Interviewer: The target is a HipA N-terminal domain-containing protein from Burkholderiaceae: MAERVLVASINGAPVGELHEASDAWSFRYDAAWLGDPHAFALSPALPLQPGALADGSTLRPVQWYFDNLLPEDGQRALLARDASIRNEADAFALLAHYGAESAGSLTLLPPGRGPATA

The starting design is a 78-residue minibinder: SYKDRYRRLFNRFVARLAKMGASESDLAFLREQLEKILQQFKDEPEEEVSEFVRHYMRIQLKDFERYYKETGISLSDQ

The two are predicted to dock like this:
Amino acid sequence: MAERVLVASINGAPVGELHEASDAWSFRYDAAWLGDPHAFALSPALPLQPGALADGSTLRPVQWYFDNLLPEDGQRALLARDASIRNEADAFALLAHYGAESAGSLTLLPPGRGPATA
Amino acid sequence: SYKDRYRRLFNRFVARLAKMGASESDLAFLREQLEKILQQFKDEPEEEVSEFVRHYMRIQLKDFERYYKETGISLSDQ
Repeated sequence: MAERVLVASINGAPVGELHEASDAWSFRYDAAWLGDPHAFALSPALPLQPGALADGSTLRPVQWYFDNLLPEDGQRALLARDASIRNEADAFALLAHYGAESAGSLTLLPPGRGPATA
Repeated sequence: SYKDRYRRLFNRFVARLAKMGASESDLAFLREQLEKILQQFKDEPEEEVSEFVRHYMRIQLKDFERYYKETGISLSDQ
């Protein structure tokens, strides 16, 4: 039952929710985002749809997309060390710690916390 | 117009994805997303729109590279 959740936003507007439990990642677009005629998808692998986009055992488009927001190898190890995160392979923990940073205006924050209140 | 400049930049990005093995449907989808991005950011300064488009493209390149590596498709000397 250890579920982790982050809210994805672009320029302060919620885009969706990222969920992880037992290494199973899923993403659900926000209903208001889906209703915006100018909403865009994060990736062709993460199309706009009302239901959850869920990773499988072999194809993991959700985990891959969000993990790609993080640096690789040595830079990733430095980020993990600076955040006191023992497992640098734990992409979700890194995203939760560093998600307030603008990566093309995309932020990842815990539920109930706006970008301004961090 | 500056929108034409963004479209040309995006077209070079799409050509690179095509050489990496991205499908025509993926490329058409991404072109559609550019038009939506331009509308979503229509009131933002040109420099901020340009930065977002570059970041969007970079993320797509990394995602496509990972996607093809994980599916076992080799793109060397295609």

Where do they meet?

Designer: The binder's second helix lies along the target loop carrying His38, Phe40 and Pro44. Its third helix runs from target Ile10 and Gly104, past Ser43, to a helical patch around Trp64 and Asn68. All structures and binding outcomes here are predictions from modeled complexes, not measurements.

Interviewer: Does Q40N+Q60N+L75F impair binding?

Designer: No, predicted binding improves, and this mutant becomes the baseline. Binder Asn60 keeps the hydrogen bond to target Leu42's backbone and adds one to Ser43. Binder Phe75 rests against target Pro44 and Ala45, where leucine had no lasting contact. The shorter binder Asn40 gives up target Trp33 and Asp36. No single swap can take the credit.

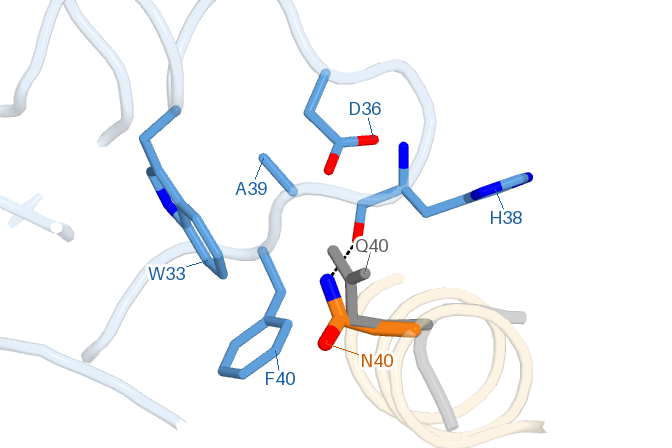
Q40N near target Trp33, Asp36 and His38, with the old side chain gray, the new one orange and target residues blue. In every panel, a dashed line is a polar contact in that particular model; a bond that most other predictions lack is treated as absent in the text.

Interviewer: Following Y56H+R66K, how does binding compare with the baseline?

Designer: It is predicted to be far worse, with no reliable placement of the binder. In the baseline, binder Tyr56 touches target Phe40 and Leu42, while binder Arg66 engages target Trp64, Asp67 and Asn68. The smaller replacements may not reproduce those contacts.

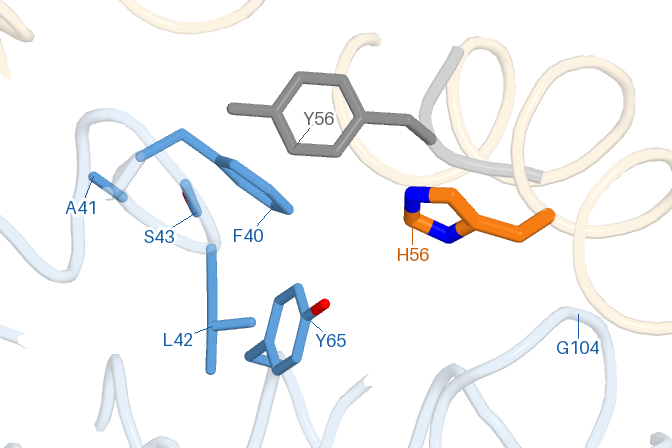
Y56H, overlaid on the baseline pose, near target Phe40, Ala41 and Leu42.

Interviewer: Gain, loss or no change from K36Y+I59Y?

Designer: A predicted loss. Binder Tyr36 settles against target His38, but binder Tyr59 keeps only target Leu69, losing isoleucine's contacts with Tyr65 and Asn68. A bulky ring may fit that spot poorly.

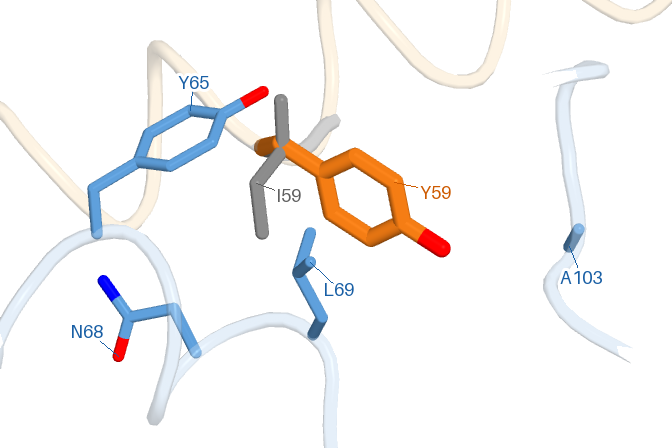
I59Y beside target Tyr65, Asn68 and Leu69.

Interviewer: Does Q39A+I59V impair binding?

Designer: No, modeled binding is left intact, though the baseline stays. Binder Ala39 still touches target His38, and binder Val59 retains target Tyr65 and Leu69. Smaller side chains seem sufficient at both positions.

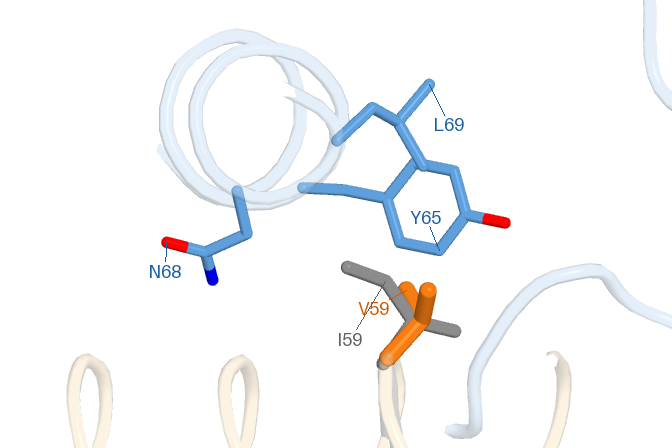
I59V with target Tyr65, Asn68 and Leu69.

Interviewer: How does N40Q+F41E compare with the baseline?

Designer: It is expected to bind worse. Binder Phe41 covers target Ile10, Asn11, Phe40 and Ser105, whereas glutamate only grazes Asn11. Charge probably suits this partly nonpolar patch badly. Restoring binder Gln40 also drops a hydrogen bond to target His38's backbone.

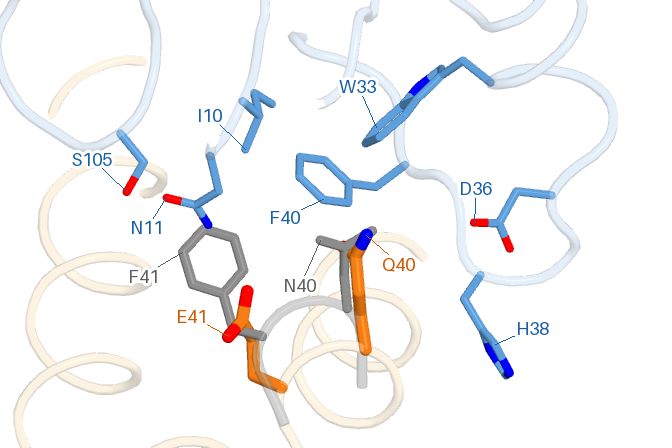
N40Q+F41E near target Ile10, Asn11, His38 and Phe40.

Interviewer: Gain, loss or no change from F52P+E70K?

Designer: A large predicted loss, with no dependable bound structure. The swaps remove binder Phe52, which sits on target Ile10 and Phe40, and reverse a charge beside target Trp64. Proline may also disrupt the third helix.

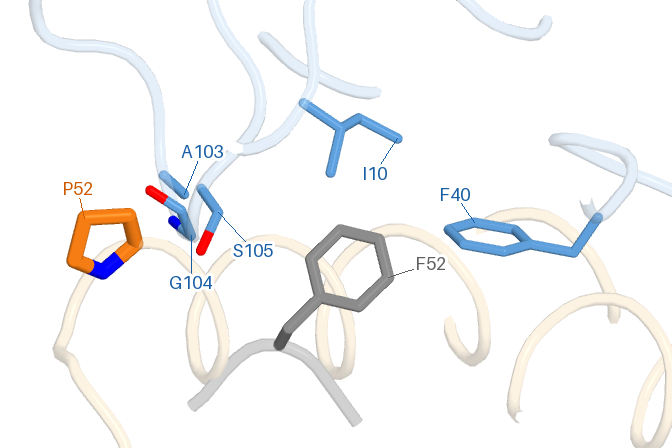
F52P, overlaid on the baseline pose, near target Ile10 and Phe40.

Interviewer: Does Q39Y+D63Y+E70V impair binding?

Designer: Yes, predicted binding is impaired. Binder Tyr63 reaches target Ala45, Pro61 and Trp64 but forfeits aspartate's hydrogen bond to Ser43. Binder Val70 leaves target Trp64, while binder Tyr39 stays on target His38. The added packing apparently cannot make up for what goes.

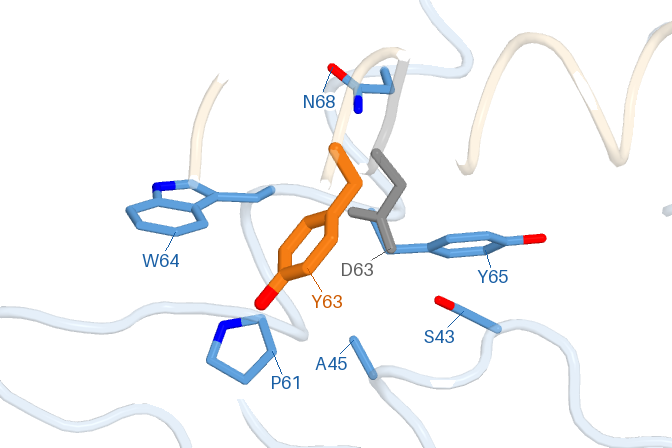
D63Y among target Ser43, Ala45, Pro61 and Trp64.

Interviewer: Following Q39Y+Q78W, how does the binder compare?

Designer: It binds worse in the prediction. The binder's terminal Trp78 lies against target Leu59 and Pro61, where glutamine hardly engaged, and binder Tyr39 keeps target His38. Binder Phe41 slips off target Phe40, but the contacts offer no clear explanation.

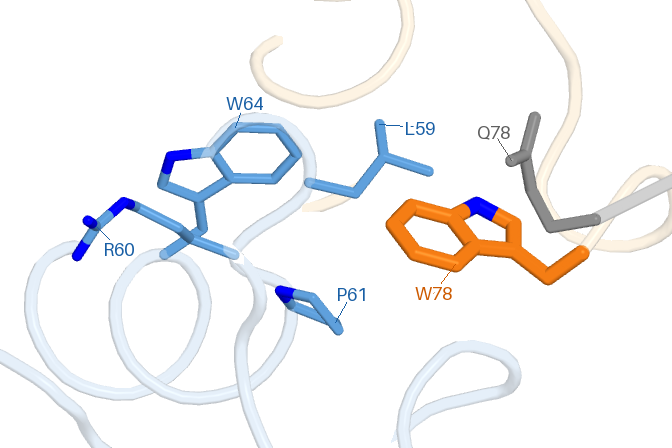
Q78W beside target Leu59 and Pro61.

Interviewer: Gain, loss or no change from F29V+R66M?

Designer: A computed loss. Binder Val29 falls short of target Ala41 and Pro44, which phenylalanine reaches. Binder Met66 still leans on target Trp64 but cannot supply arginine's salt bridge to Asp67 and loses its hydrogen bond to Asn68. Either swap could be responsible.

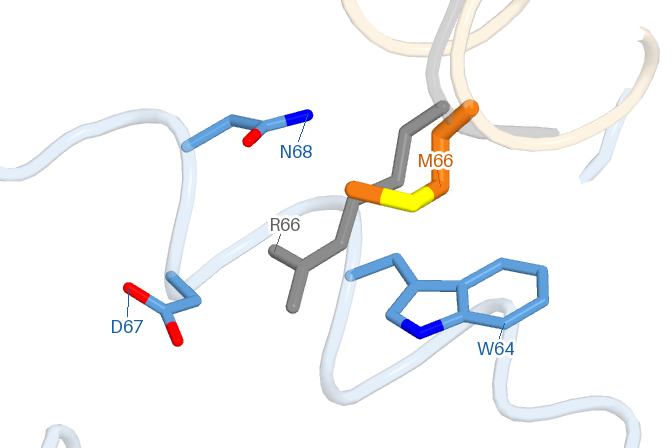
R66M near target Trp64, Asp67 and Asn68.

Interviewer: Does K36R+Y68M impair binding?

Designer: No, it improves predicted binding, and both swaps join the baseline. Where lysine only skims the target loop, binder Arg36 lies against target Ala39 and Phe40 and hydrogen-bonds to Ala39's backbone. Binder position 68 has no persistent target contact before or after, so arginine is the likelier contributor, though it is not tested alone.

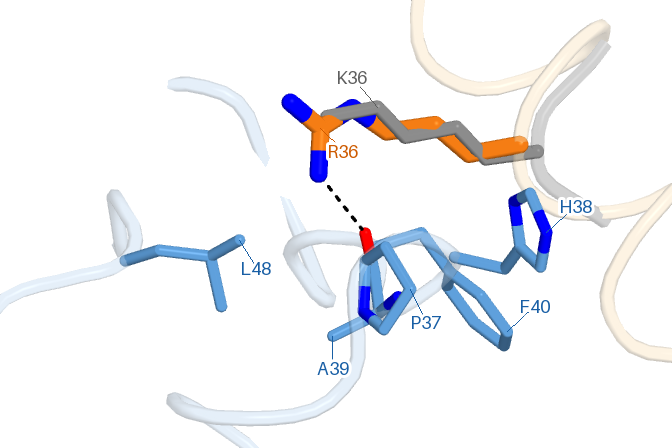
K36R along target His38, Ala39 and Phe40.

Interviewer: How does H55R+K62F+E70M compare with this baseline?

Designer: Predicted binding is far worse, and the binder's position is uncertain. Phenylalanine cannot make the side-chain hydrogen bond from binder Lys62 to target Asn68's backbone. The other swaps alter residues touching target Gly104 and Trp64, so the cause stays open.

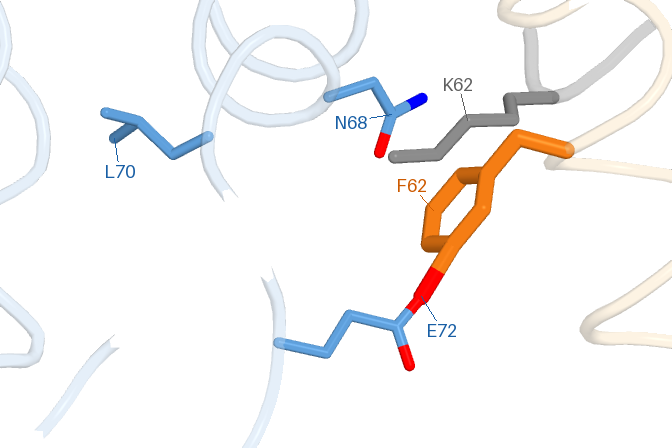
K62F near target Asn68, Leu70 and Glu72.

Interviewer: Gain, loss or no change from I37A+F41Y+Y67H?

Designer: A modeled loss. Binder Tyr41 gains a hydrogen bond to target Asn11 but loses Phe40, which binder Ala37 still touches. Binder His67 keeps target Trp64 while shedding Ala45 and Pro61. Reduced nonpolar packing may outweigh the new bond.

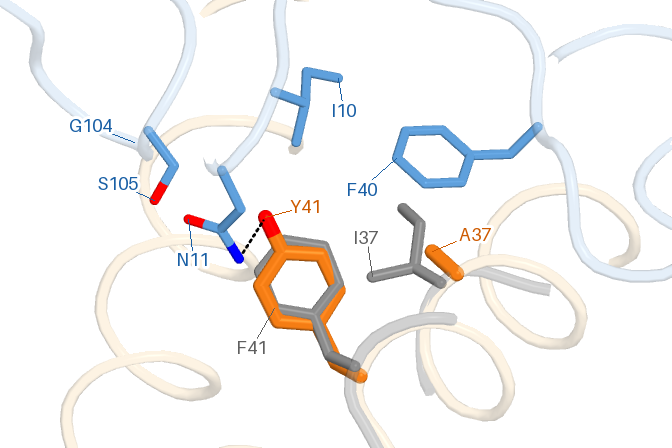
I37A+F41Y beside target Ile10, Asn11 and Phe40.

Interviewer: Does F10I+H55S impair binding?

Designer: No, predicted binding is about the same, and neither swap is kept. Binder position 10, in the first helix, stays off the target. Binder Ser55 only brushes target Gly104, suggesting that histidine's contact there matters little.

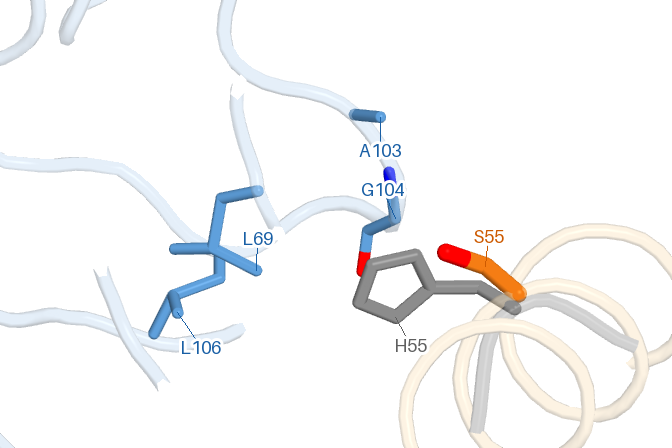
H55S near target Ala103 and Gly104.

Interviewer: Following Q33R+E51N+F52Y, how does binding compare?

Designer: It is computed to be far worse, without a trustworthy pose. In the baseline, binder Gln33 hydrogen-bonds to target Ala41's backbone, binder Glu51 touches target Gly104, and binder Phe52 meets target Ile10, Phe40 and Gly104. A bulkier arginine or an added hydroxyl might disturb that fit.

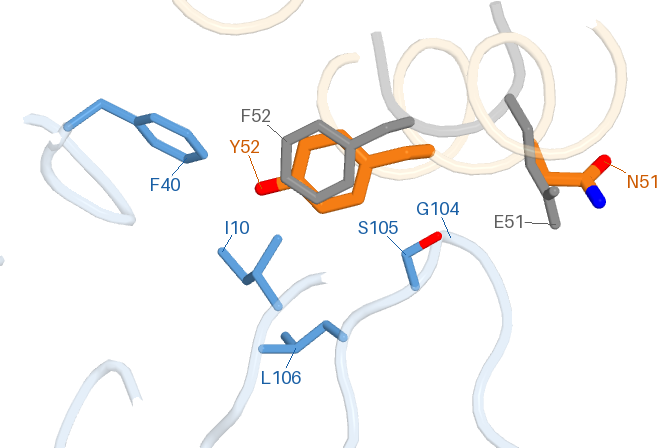
E51N+F52Y near target Ile10, Phe40 and Gly104.

Interviewer: Gain, loss or no change from R36Q+E51S+Y56F?

Designer: Essentially no predicted change, so the baseline stands. Binder Gln36 keeps arginine's bond to target Ala39's backbone and adds one to Pro37's. Binder Ser51 and Phe56 both loosen their contacts, and the tyrosine's hydrogen bond to target Ala41 disappears. That bond seems dispensable, at least in this combination.

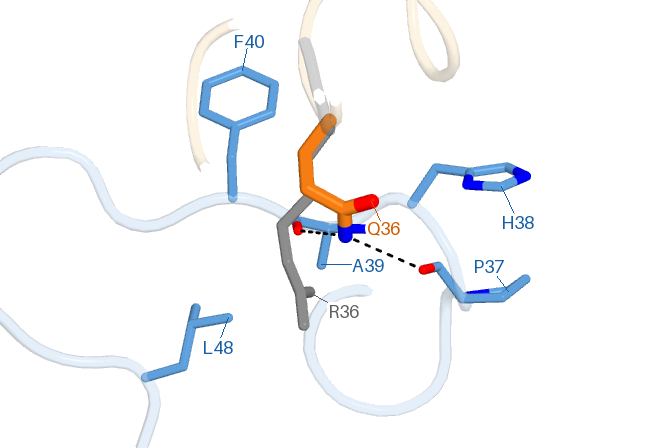
R36Q along target Pro37, His38 and Ala39.

Interviewer: Does E51H+T71I impair binding?

Designer: No, modeled binding holds level, and the baseline is unchanged. Binder His51 eases away from target Gly104, while binder Ile71 trades threonine's contact with target Trp64 for Leu59. These edge positions appear tolerant.

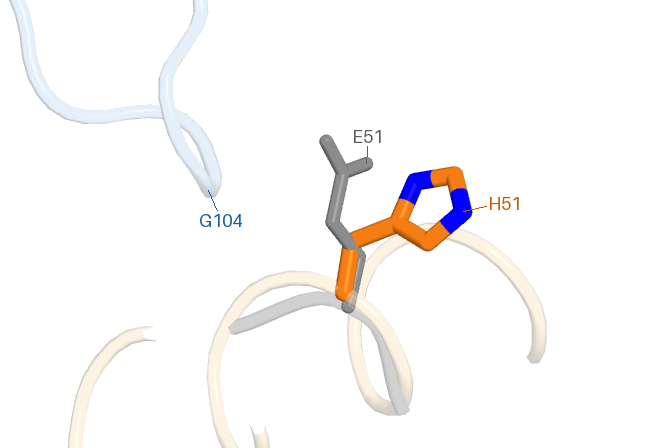
E51H beside target Gly104.

Interviewer: How does F41I+E70R compare with the baseline?

Designer: It is expected to bind far worse. Binder Ile41 loses the ring's contacts with target Ile10 and Phe40 and scarcely reaches Asn11. Binder Arg70 still touches target Trp64. The missing ring is a plausible cause, though the charge reversal may contribute.

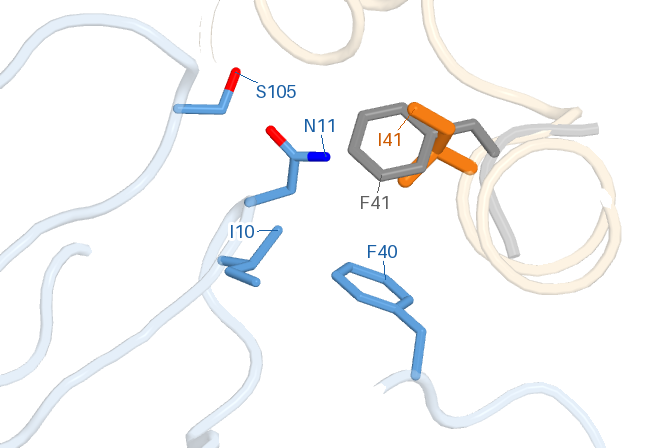
F41I near target Ile10, Asn11 and Phe40.

Interviewer: Gain, loss or no change from F52Y+E70D?

Designer: A large predicted loss. Binder Tyr52 keeps target Ile10 and Phe40 but trades Gly104 for Ser105, and binder Tyr56 comes off target Phe40. The shorter binder Asp70 loses target Trp64. Both mutants containing F52Y fare badly, which casts suspicion on the hydroxyl without isolating it.

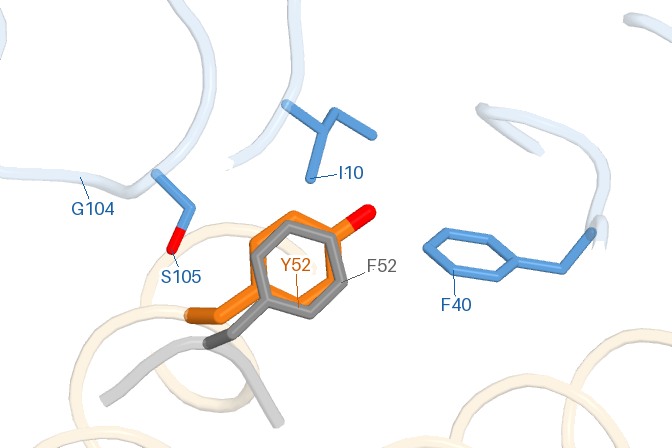
F52Y among target Ile10, Phe40, Gly104 and Ser105.

Interviewer: Does Q33N+I59L impair binding?

Designer: Yes, predicted binding is impaired. Binder Asn33 preserves the bond to target Ala41's backbone, and binder Leu59 keeps target Tyr65 and Leu69 but not Asn68. Binder Asn60 loses its bond to target Ser43. Those losses also occur in neutral mutants, so they don't explain this result.

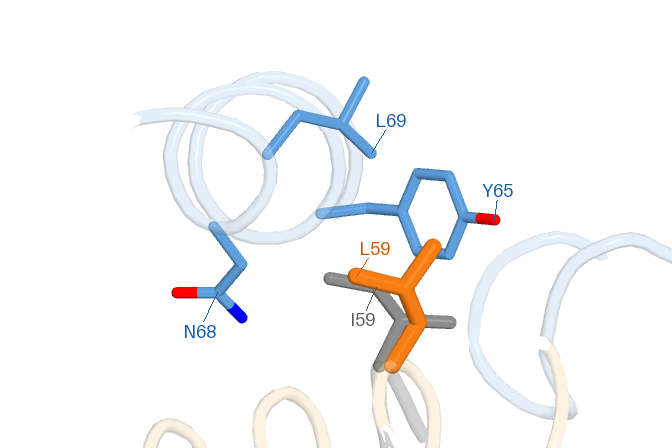
I59L beside target Tyr65, Asn68 and Leu69.

Interviewer: Which design is best overall?

Designer: The one carrying K36R+Q40N+Q60N+Y68M+L75F, predicted to bind far better than the start, with a confidently modeled interface: SYKDRYRRLFNRFVARLAKMGASESDLAFLREQLERILQNFKDEPEEEVSEFVRHYMRINLKDFERYMKETGISFSDQ

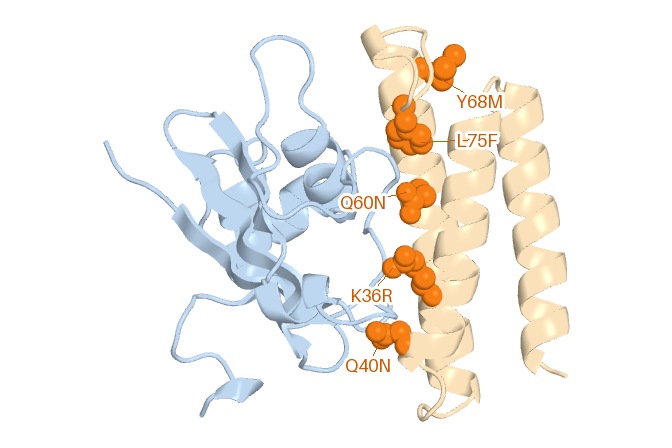
The final complex, with the target pale blue, the binder pale orange and side chains that differ from the start as orange spheres.

Interviewer: What does this target want from a binder?

Designer: The predictions favor phenylalanines at binder positions 41 and 52 against target Ile10 and Phe40, and at 29 and 75 around target Pro44. They favor hydrogen bonds to the target loop from binder Gln33, Asn60, Asp63 and arginine or glutamine at 36. Against the target's helical patch, they prefer binder isoleucine or valine at 59, Lys62 and Arg66 for polar contacts, and Tyr67 and Glu70 beside target Trp64.

Because the swaps come in groups, individual warnings are tentative. Still, the predictions argue against replacing binder Phe41 or Phe52, even with tyrosine, changing Arg66 or Glu70, or putting rings at 59, 62 or 63.